# Designing a minibinder against a Chroococcidiopsis DUF6876 protein

The surface covered by the binder, on a DUF6876 domain-containing protein from Chroococcidiopsis, combined short strands and loops rich in aromatic and aliphatic side chains with nearby helical arginines and a loop aspartate.

Target sequence: MNDCQTTELTRELLAQFRGTTLFYPHPSQHFLCTEGVCYLVEKSSAQWLLDAIASYQPFLRKDPYLRHCQHWQLTVDIDRSAKLMCAKGFINAAVVEKIERTDFPLSELELYLVDGILQLSTEYCCT

Starting binder, 65 residues: QKPITREDLEEYAELFVKVLEANGVDPLSAKFYDNFSLYLIRFIYQVRTQKKDADEVIKKLIAAQ

Co-folded model of the target and the binder:
Amino acid sequence: MNDCQTTELTRELLAQFRGTTLFYPHPSQHFLCTEGVCYLVEKSSAQWLLDAIASYQPFLRKDPYLRHCQHWQLTVDIDRSAKLMCAKGFINAAVVEKIERTDFPLSELELYLVDGILQLSTEYCCT
Amino acid sequence: QKPITREDLEEYAELFVKVLEANGVDPLSAKFYDNFSLYLIRFIYQVRTQKKDADEVIKKLIAAQ
């Protein structure tokens, strides 16, 4: 059921998503989203985040490892500026996009794109 | 807004492989295998969401190679 509640998004609510049997296609055709990712996007109005991740896919999939597994991180600073990053190896980044201002409600978010399925960190780590 | 179940995903994967084979493509060839998830997700979107014919989707995919 997709009733939208006015409950504020918290890390505790996201942690309830531990993996899913339901997937939602992204219009870019680059990936499917888990229920947890869809919940996140609905509660935080973060369609822009999925669209940004999608926009990098033609570039990122040239790397054989990133074609298989991408680790995405969004960090939001106190001044409401943010950084969207896709890791490449231990200390490097394949993508660093600076965001001048966002109302995203969490200070940090991690997403994993694994074999075309975009999922929350709690869904990835618990499989 | 219509979700895909894991069972649906498996059924679409079977269909994708069957239609590839029917069009003379070995799904295990290095090129298709390396991009399997990308091509499958594109196939699902086009067939399920855009209501396109599966054989025509695969023929266009093959032609773009």

All structures and outcomes here were computed, so every statement about binding is a prediction, not a measurement.

The binder's N-terminal loop and the start of its first helix lay along target residues Thr20 to Pro25. Its second helix faced target Pro25 to Leu32, Arg61, Asp115 and Gly116. Each candidate was made from the incumbent, the best design so far, and compared with it. Changes always refer to binder residues.

## Candidate 1: Ile41→Leu/Gln46→Tyr

Predicted affinity was lower with these two changes in the second helix. Ile41 had rested against target Phe31, Leu32 and Gly116, but leucine, which branches farther from the backbone, missed Gly116. Tyr46 lost the glutamine's hydrogen bond to target Gln29. Binder Ile4 and Tyr45 also shed contacts, suggesting a wider disturbance, and the starting design remained the incumbent.

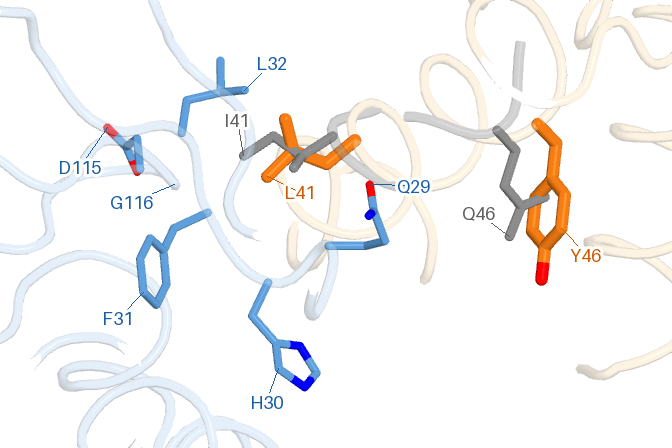
Ile41→Leu/Gln46→Tyr near target Gln29, Phe31, Leu32 and Gly116, with old side chains gray, new ones orange and target residues blue. These views use one predicted model apiece and draw its polar contacts as dashes; some don't hold up in repeat predictions, and the text doesn't count them.

## Candidate 2: Ile4→Ala/Gln46→Thr

This pair was expected to hurt binding greatly. In the N-terminal loop, Ala4 kept the backbone hydrogen bond to target Phe23 but lost isoleucine's nonpolar contacts with Phe23 and Pro25. The shorter Thr46 only grazed target Gln29. Either loss could have mattered.

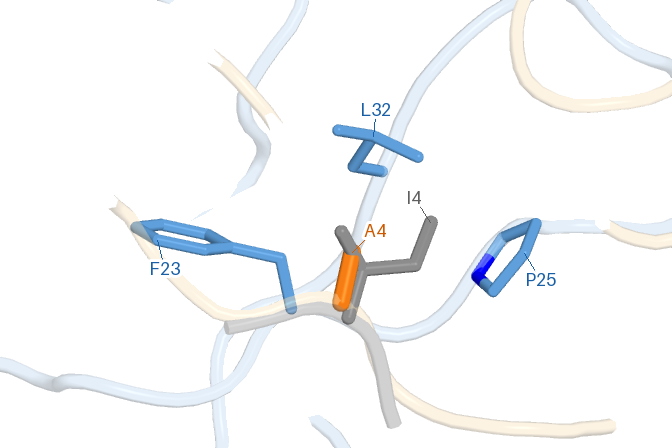
Ile4→Ala beside target Phe23, Pro25 and Leu32.

## Candidate 3: Ile4→Pro

Proline alone at position 4 gave a far lower predicted affinity, and the binder could not be placed reliably. Ile4 had been hydrogen-bonded to target Phe23, backbone to backbone. Proline lacks an amide hydrogen and restricts backbone geometry, so it probably could not sustain that pairing.

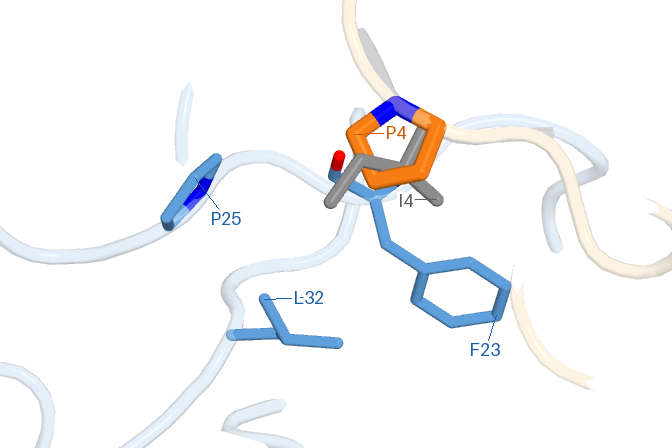
Ile4→Pro beside target Phe23, Pro25 and Leu32.

## Candidate 4: Ser37→Gly/Gln46→Asn

Predicted affinity fell sharply with these second-helix changes, and no dependable binding arrangement emerged. Ser37 had touched target Asp115, while Gln46 had bonded to target Gln29. Glycine removes the side chain and tends to destabilize helices, and asparagine shortens glutamine's reach, so both were plausible causes.

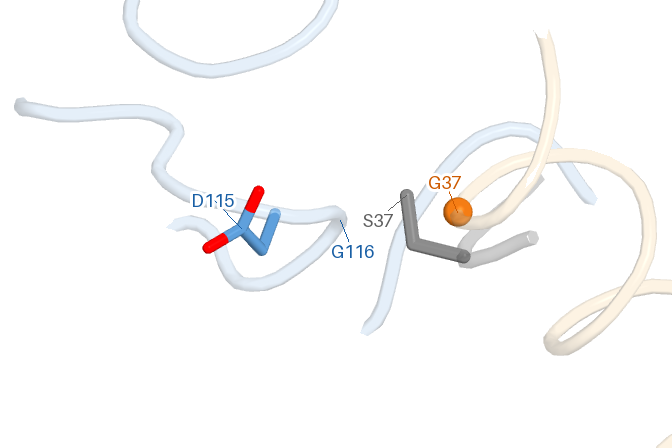
Ser37→Gly near target Asp115 and Gly116.

## Candidate 5: Lys2→Ile/Ile41→Thr

The combination was expected to hurt. Lys2, in the N-terminal loop, had only brushed target Pro25, and isoleucine made no lasting contact. Thr41 retained target Phe31 and Leu32 but lost Gly116. A smaller, partly polar residue may have suited this nonpolar patch less well, although its effect was not isolated.

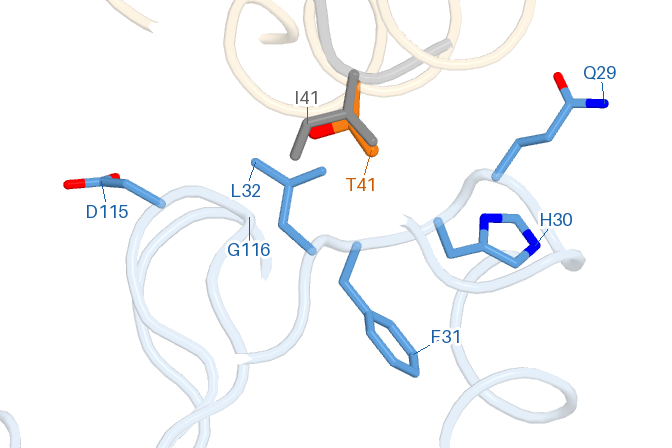
Ile41→Thr near target Phe31, Leu32 and Gly116.

## Candidate 6: Leu9→Arg/Leu38→Ile

Here predicted affinity was much lower, and the binder's position was uncertain. Leu9, in the first helix, had lightly touched target Phe23 and Leu32, an unpromising setting for a charge. Leu38, in the second, had leaned on target Arg61, and isoleucine's branching is less favorable in a helix. The two effects could not be separated.

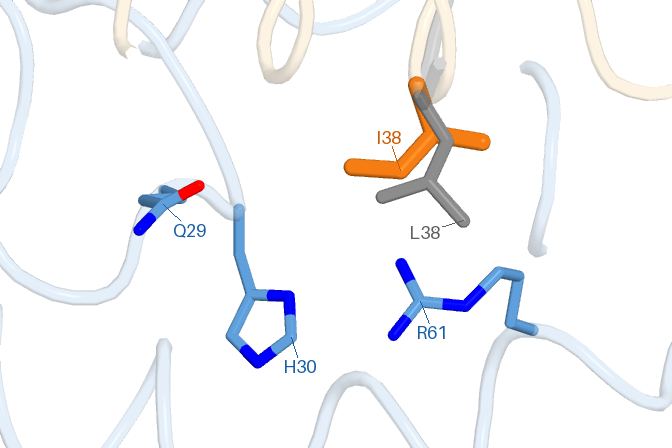
Leu38→Ile near target Gln29, His30 and Arg61.

## Candidate 7: Ile41→Val/Arg42→Asn

These neighboring changes were expected to hurt substantially. Val41 still met target Phe31, Leu32 and Gly116. Asn42 removed a positive charge close to target Arg61 and formed a hydrogen bond to target Gln29, while binder Gln46 lost its own bond to that residue. Those contacts did not readily explain so large a decline.

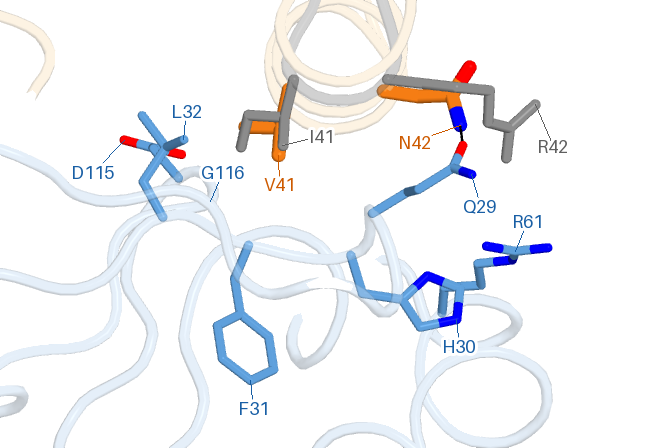
Ile41→Val/Arg42→Asn near target Gln29, Phe31, Leu32, Arg61 and Gly116.

## Candidate 8: Ile4→Val/Tyr45→Ile

Predicted affinity was higher with this pair, which became the incumbent. Val4 kept the backbone bond and side-chain contact with target Phe23, exchanging Pro25 for Leu32. In the second helix, Ile45 kept target Pro25 and Gln29, exchanging Pro27 for Leu32. Both compact side chains thus reached the same target leucine, possibly giving a closer nonpolar fit. This comparison alone could not divide the credit.

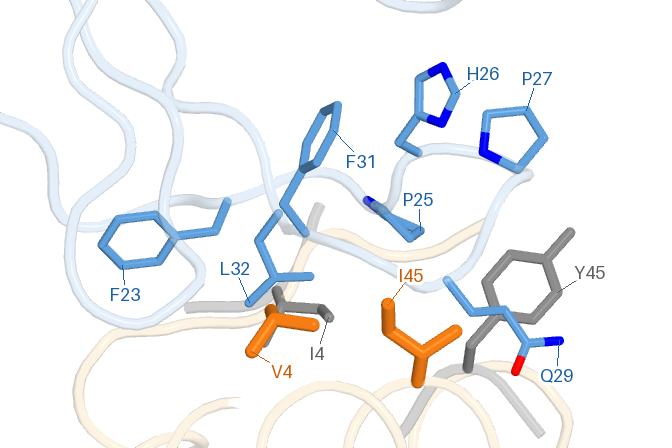
Ile4→Val/Tyr45→Ile among target Phe23, Pro25, Pro27, Gln29 and Leu32.

## Candidate 9: Pro3→Phe/Ile41→His

A steep drop in predicted affinity followed, leaving no trustworthy model of the complex. Pro3 had nestled against target Leu22 and Tyr24, and phenylalanine would add bulk while relaxing the loop's backbone. His41 would bring a polar ring to target Phe31 and Leu32. Either might have spoiled the fit.

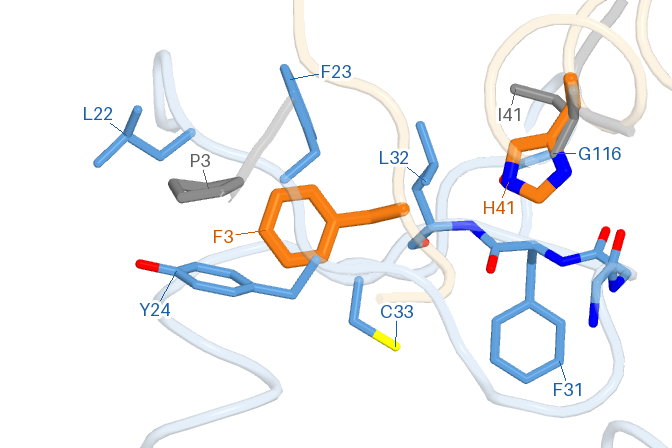
Pro3→Phe/Ile41→His laid onto the earlier design's pose, near target Leu22, Tyr24, Phe31 and Leu32.

## Candidate 10: Val4→Ser/Asp34→Tyr

These changes were expected to hurt severely, and the binder's placement was unresolved. Serine offered little nonpolar surface to replace Val4 against target Phe23 and Leu32. Asp34, in the second helix, had bonded to target Arg67 through its backbone. Tyrosine could in principle do likewise, but it removed a negative charge near that arginine.

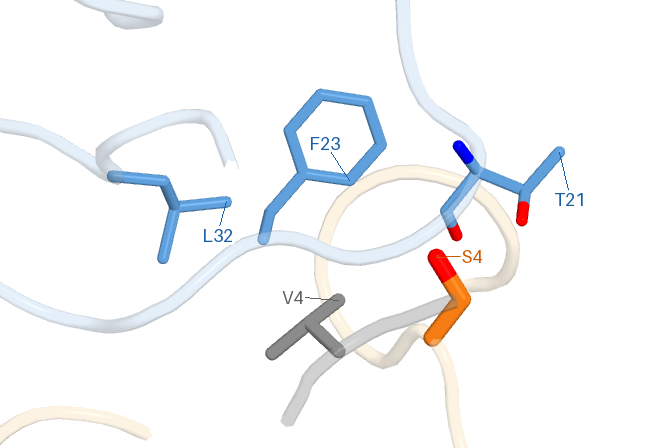
Val4→Ser laid onto the earlier design's pose, near target Thr21, Phe23 and Leu32.

## Candidate 11: Leu38→Glu

This single change was expected to help, and it was carried forward. Leucine had merely rested against target Arg61. Glutamate preserved that contact and added a salt bridge, its methylene groups supplying nonpolar surface and its carboxylate complementing the arginine's charge. The new pairing was the likely source of the gain.

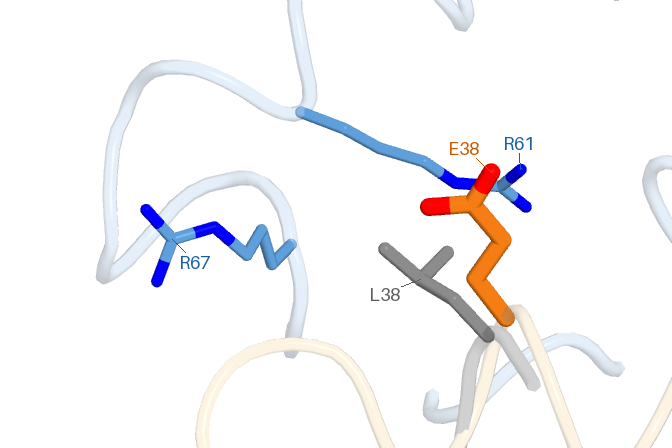
Leu38→Glu near target Arg61 and Arg67.

## Candidate 12: Ile45→Tyr

Restoring tyrosine left predicted affinity about the same, so the incumbent kept Ile45. Tyr45 regained target Pro27 and gave up Leu32. Binder Val4 likewise shifted from target Leu32 to Pro25, and binder Gln46 lost some contact with target Gln29. Position 45 apparently accepted either side chain, which suggested that Val4 had supplied much of the gain in candidate 8.

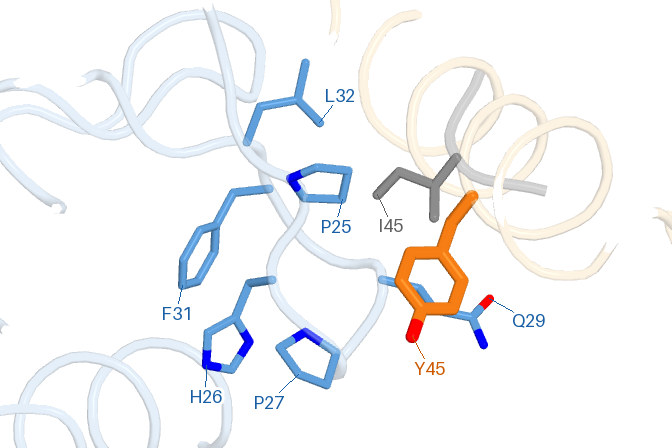
Ile45→Tyr near target Pro25, Pro27, Gln29 and Leu32.

## Candidate 13: Ile41→Ala/Ile45→Tyr

Predicted affinity was lower for this combination. Ala41 reached only target Phe31, losing Leu32 and Gly116. Tyr45 also left Leu32, lying against target Pro25, His26, Pro27 and Gln29, and binder Arg42 gained contact with Gln29, including a backbone hydrogen bond. Because tyrosine alone had been neutral, the lost bulk at position 41 was the probable cause.

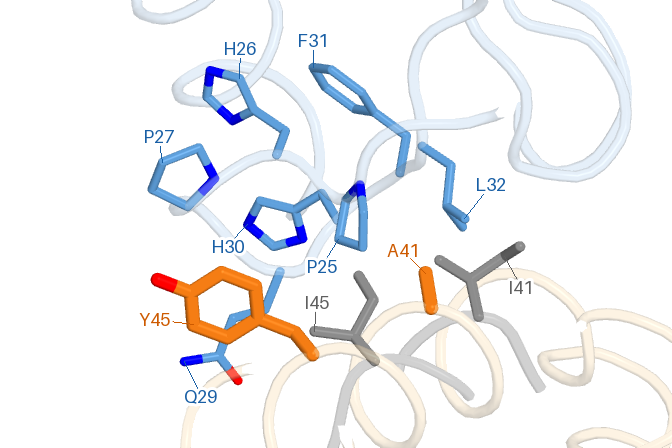
Ile41→Ala/Ile45→Tyr near target Pro25, His26, Pro27, Gln29, Phe31 and Leu32.

## Candidate 14: Asn35→Ala/Gln50→Trp

Together these second-helix changes were expected to hurt considerably. Both before and after, position 35 only skimmed target Arg67 and position 50 only skimmed target Gln29. The contacts offered no explanation for the loss.

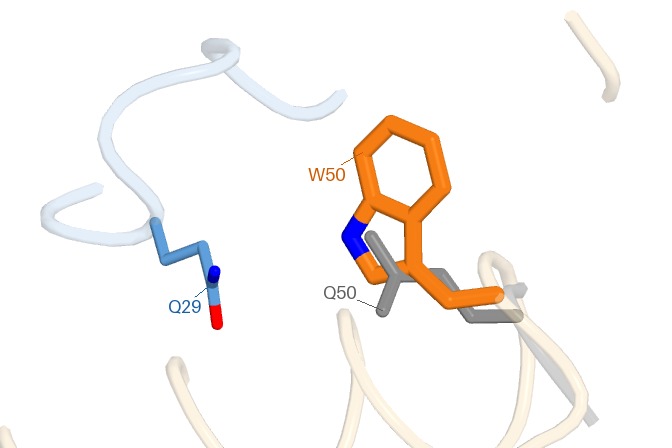
Gln50→Trp near target Gln29.

## Candidate 15: Arg6→Phe

Phenylalanine at the start of the first helix lowered predicted affinity. The backbone bond to target Thr21 survived, and Phe6 settled against that residue. However, arginine's hydrogen bond to the target Thr20 backbone disappeared, as did its contact with target Phe23. A long, flexible hydrogen-bond donor seemed to serve this site better than a rigid ring.

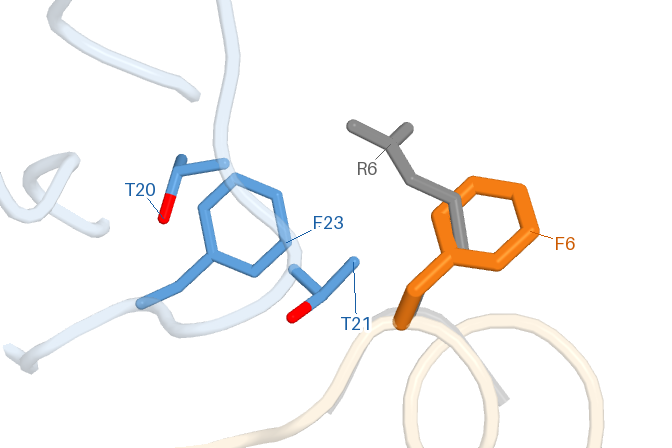
Arg6→Phe beside target Thr20, Thr21 and Phe23.

## Candidate 16: Glu7→Lys/Ile41→Ala

Predicted affinity was far lower, and the model could not settle on a binding position. Ala41 again removed most of the side chain facing target Phe31, Leu32 and Gly116. Glu7, in the first helix, had made no persistent target contact. Since the decline exceeded that of candidate 13, the charge reversal may have contributed indirectly, or Tyr45 may have cushioned the earlier loss.

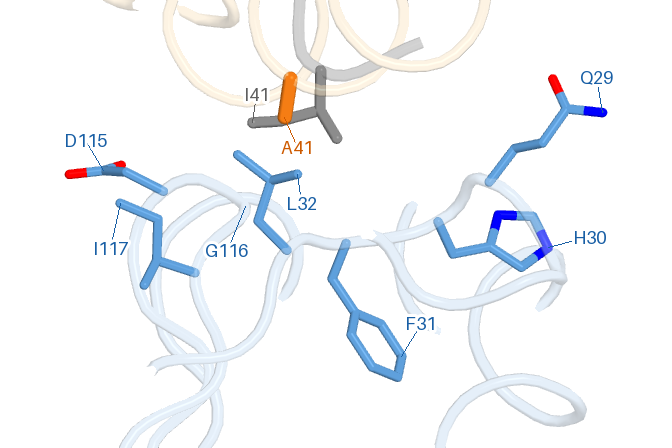
Ile41→Ala near target Phe31, Leu32 and Gly116.

## Candidate 17: Ser37→Gly

On its own, this change was expected to hurt greatly. Serine had sat against target Asp115, whereas glycine held no stable contact. Loss of that small polar side chain, greater helix flexibility, or both could have been responsible. Gly37 might therefore have been enough to account for the outcome of candidate 4.

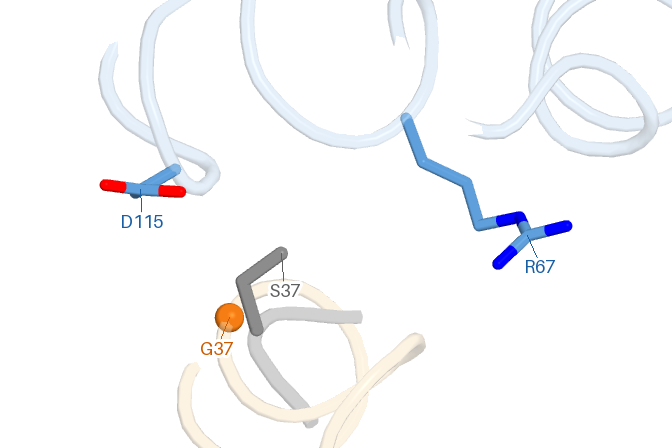
Ser37→Gly near target Arg67 and Asp115.

## Candidate 18: Gln1→Ser/Lys2→Pro

These N-terminal changes raised predicted affinity and were kept. Neither position made sustained contact with the target before or after, so the contacts did not explain the gain. Proline may have stiffened the loop leading into the interface, but neither change was tested alone.

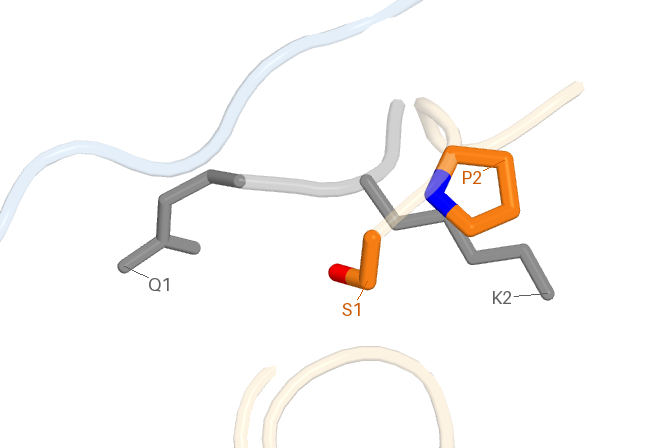
Gln1→Ser/Lys2→Pro with the old binder laid onto the new pose, and no target residue close enough to be drawn.

## The resulting design

Candidate 18 was the best overall, carrying Gln1→Ser/Lys2→Pro/Ile4→Val/Leu38→Glu/Tyr45→Ile. Its predicted affinity was far higher than that of the starting design, and its interface was modeled with confidence.

Final binder: SPPVTREDLEEYAELFVKVLEANGVDPLSAKFYDNFSEYLIRFIIQVRTQKKDADEVIKKLIAAQ

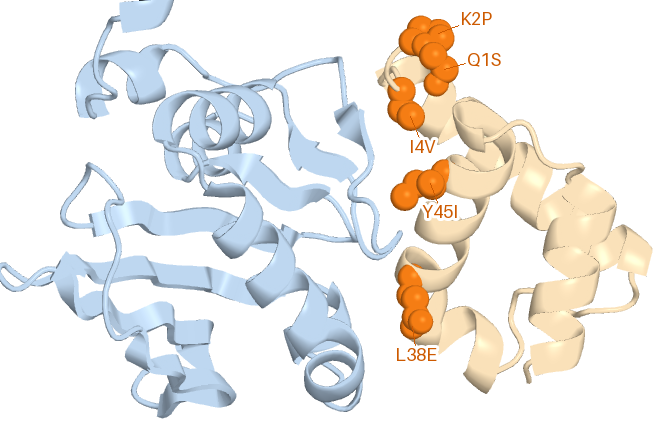
The whole final complex, with the target pale blue, the binder pale orange and side chains that differ from the start shown as orange spheres.

## What this target wants from a binder

The predictions favored a binder that paired its backbone with target Thr21 and Phe23 and covered the adjoining nonpolar patch. Binder position 4 did best with a compact hydrophobic residue able to donate a backbone hydrogen bond, valine in particular. Pro3 covered target Leu22 and Tyr24, while Arg6 and Leu9 lay against target Phe23.

On the second helix, the predictions favored isoleucine at position 41 against target Phe31, Leu32 and Gly116. Every candidate that replaced it fared worse, though each carried another change. Position 45 accepted isoleucine or tyrosine. Around this center, the favored binder residues were polar: Glu38 forming a salt bridge with target Arg61, Ser37 hydrogen-bonding to target Asp115 and, on less direct evidence, Gln46 reaching target Gln29 and Asp34 bonding through its backbone to target Arg67.

The clearest changes to avoid, according to the predictions, were proline at position 4, phenylalanine at 6 and glycine at 37. Paired changes also argued against very small or polar side chains at 4 and 41. Positions with little or no target contact still shifted predicted affinity in both directions, so they could not be assumed free to vary.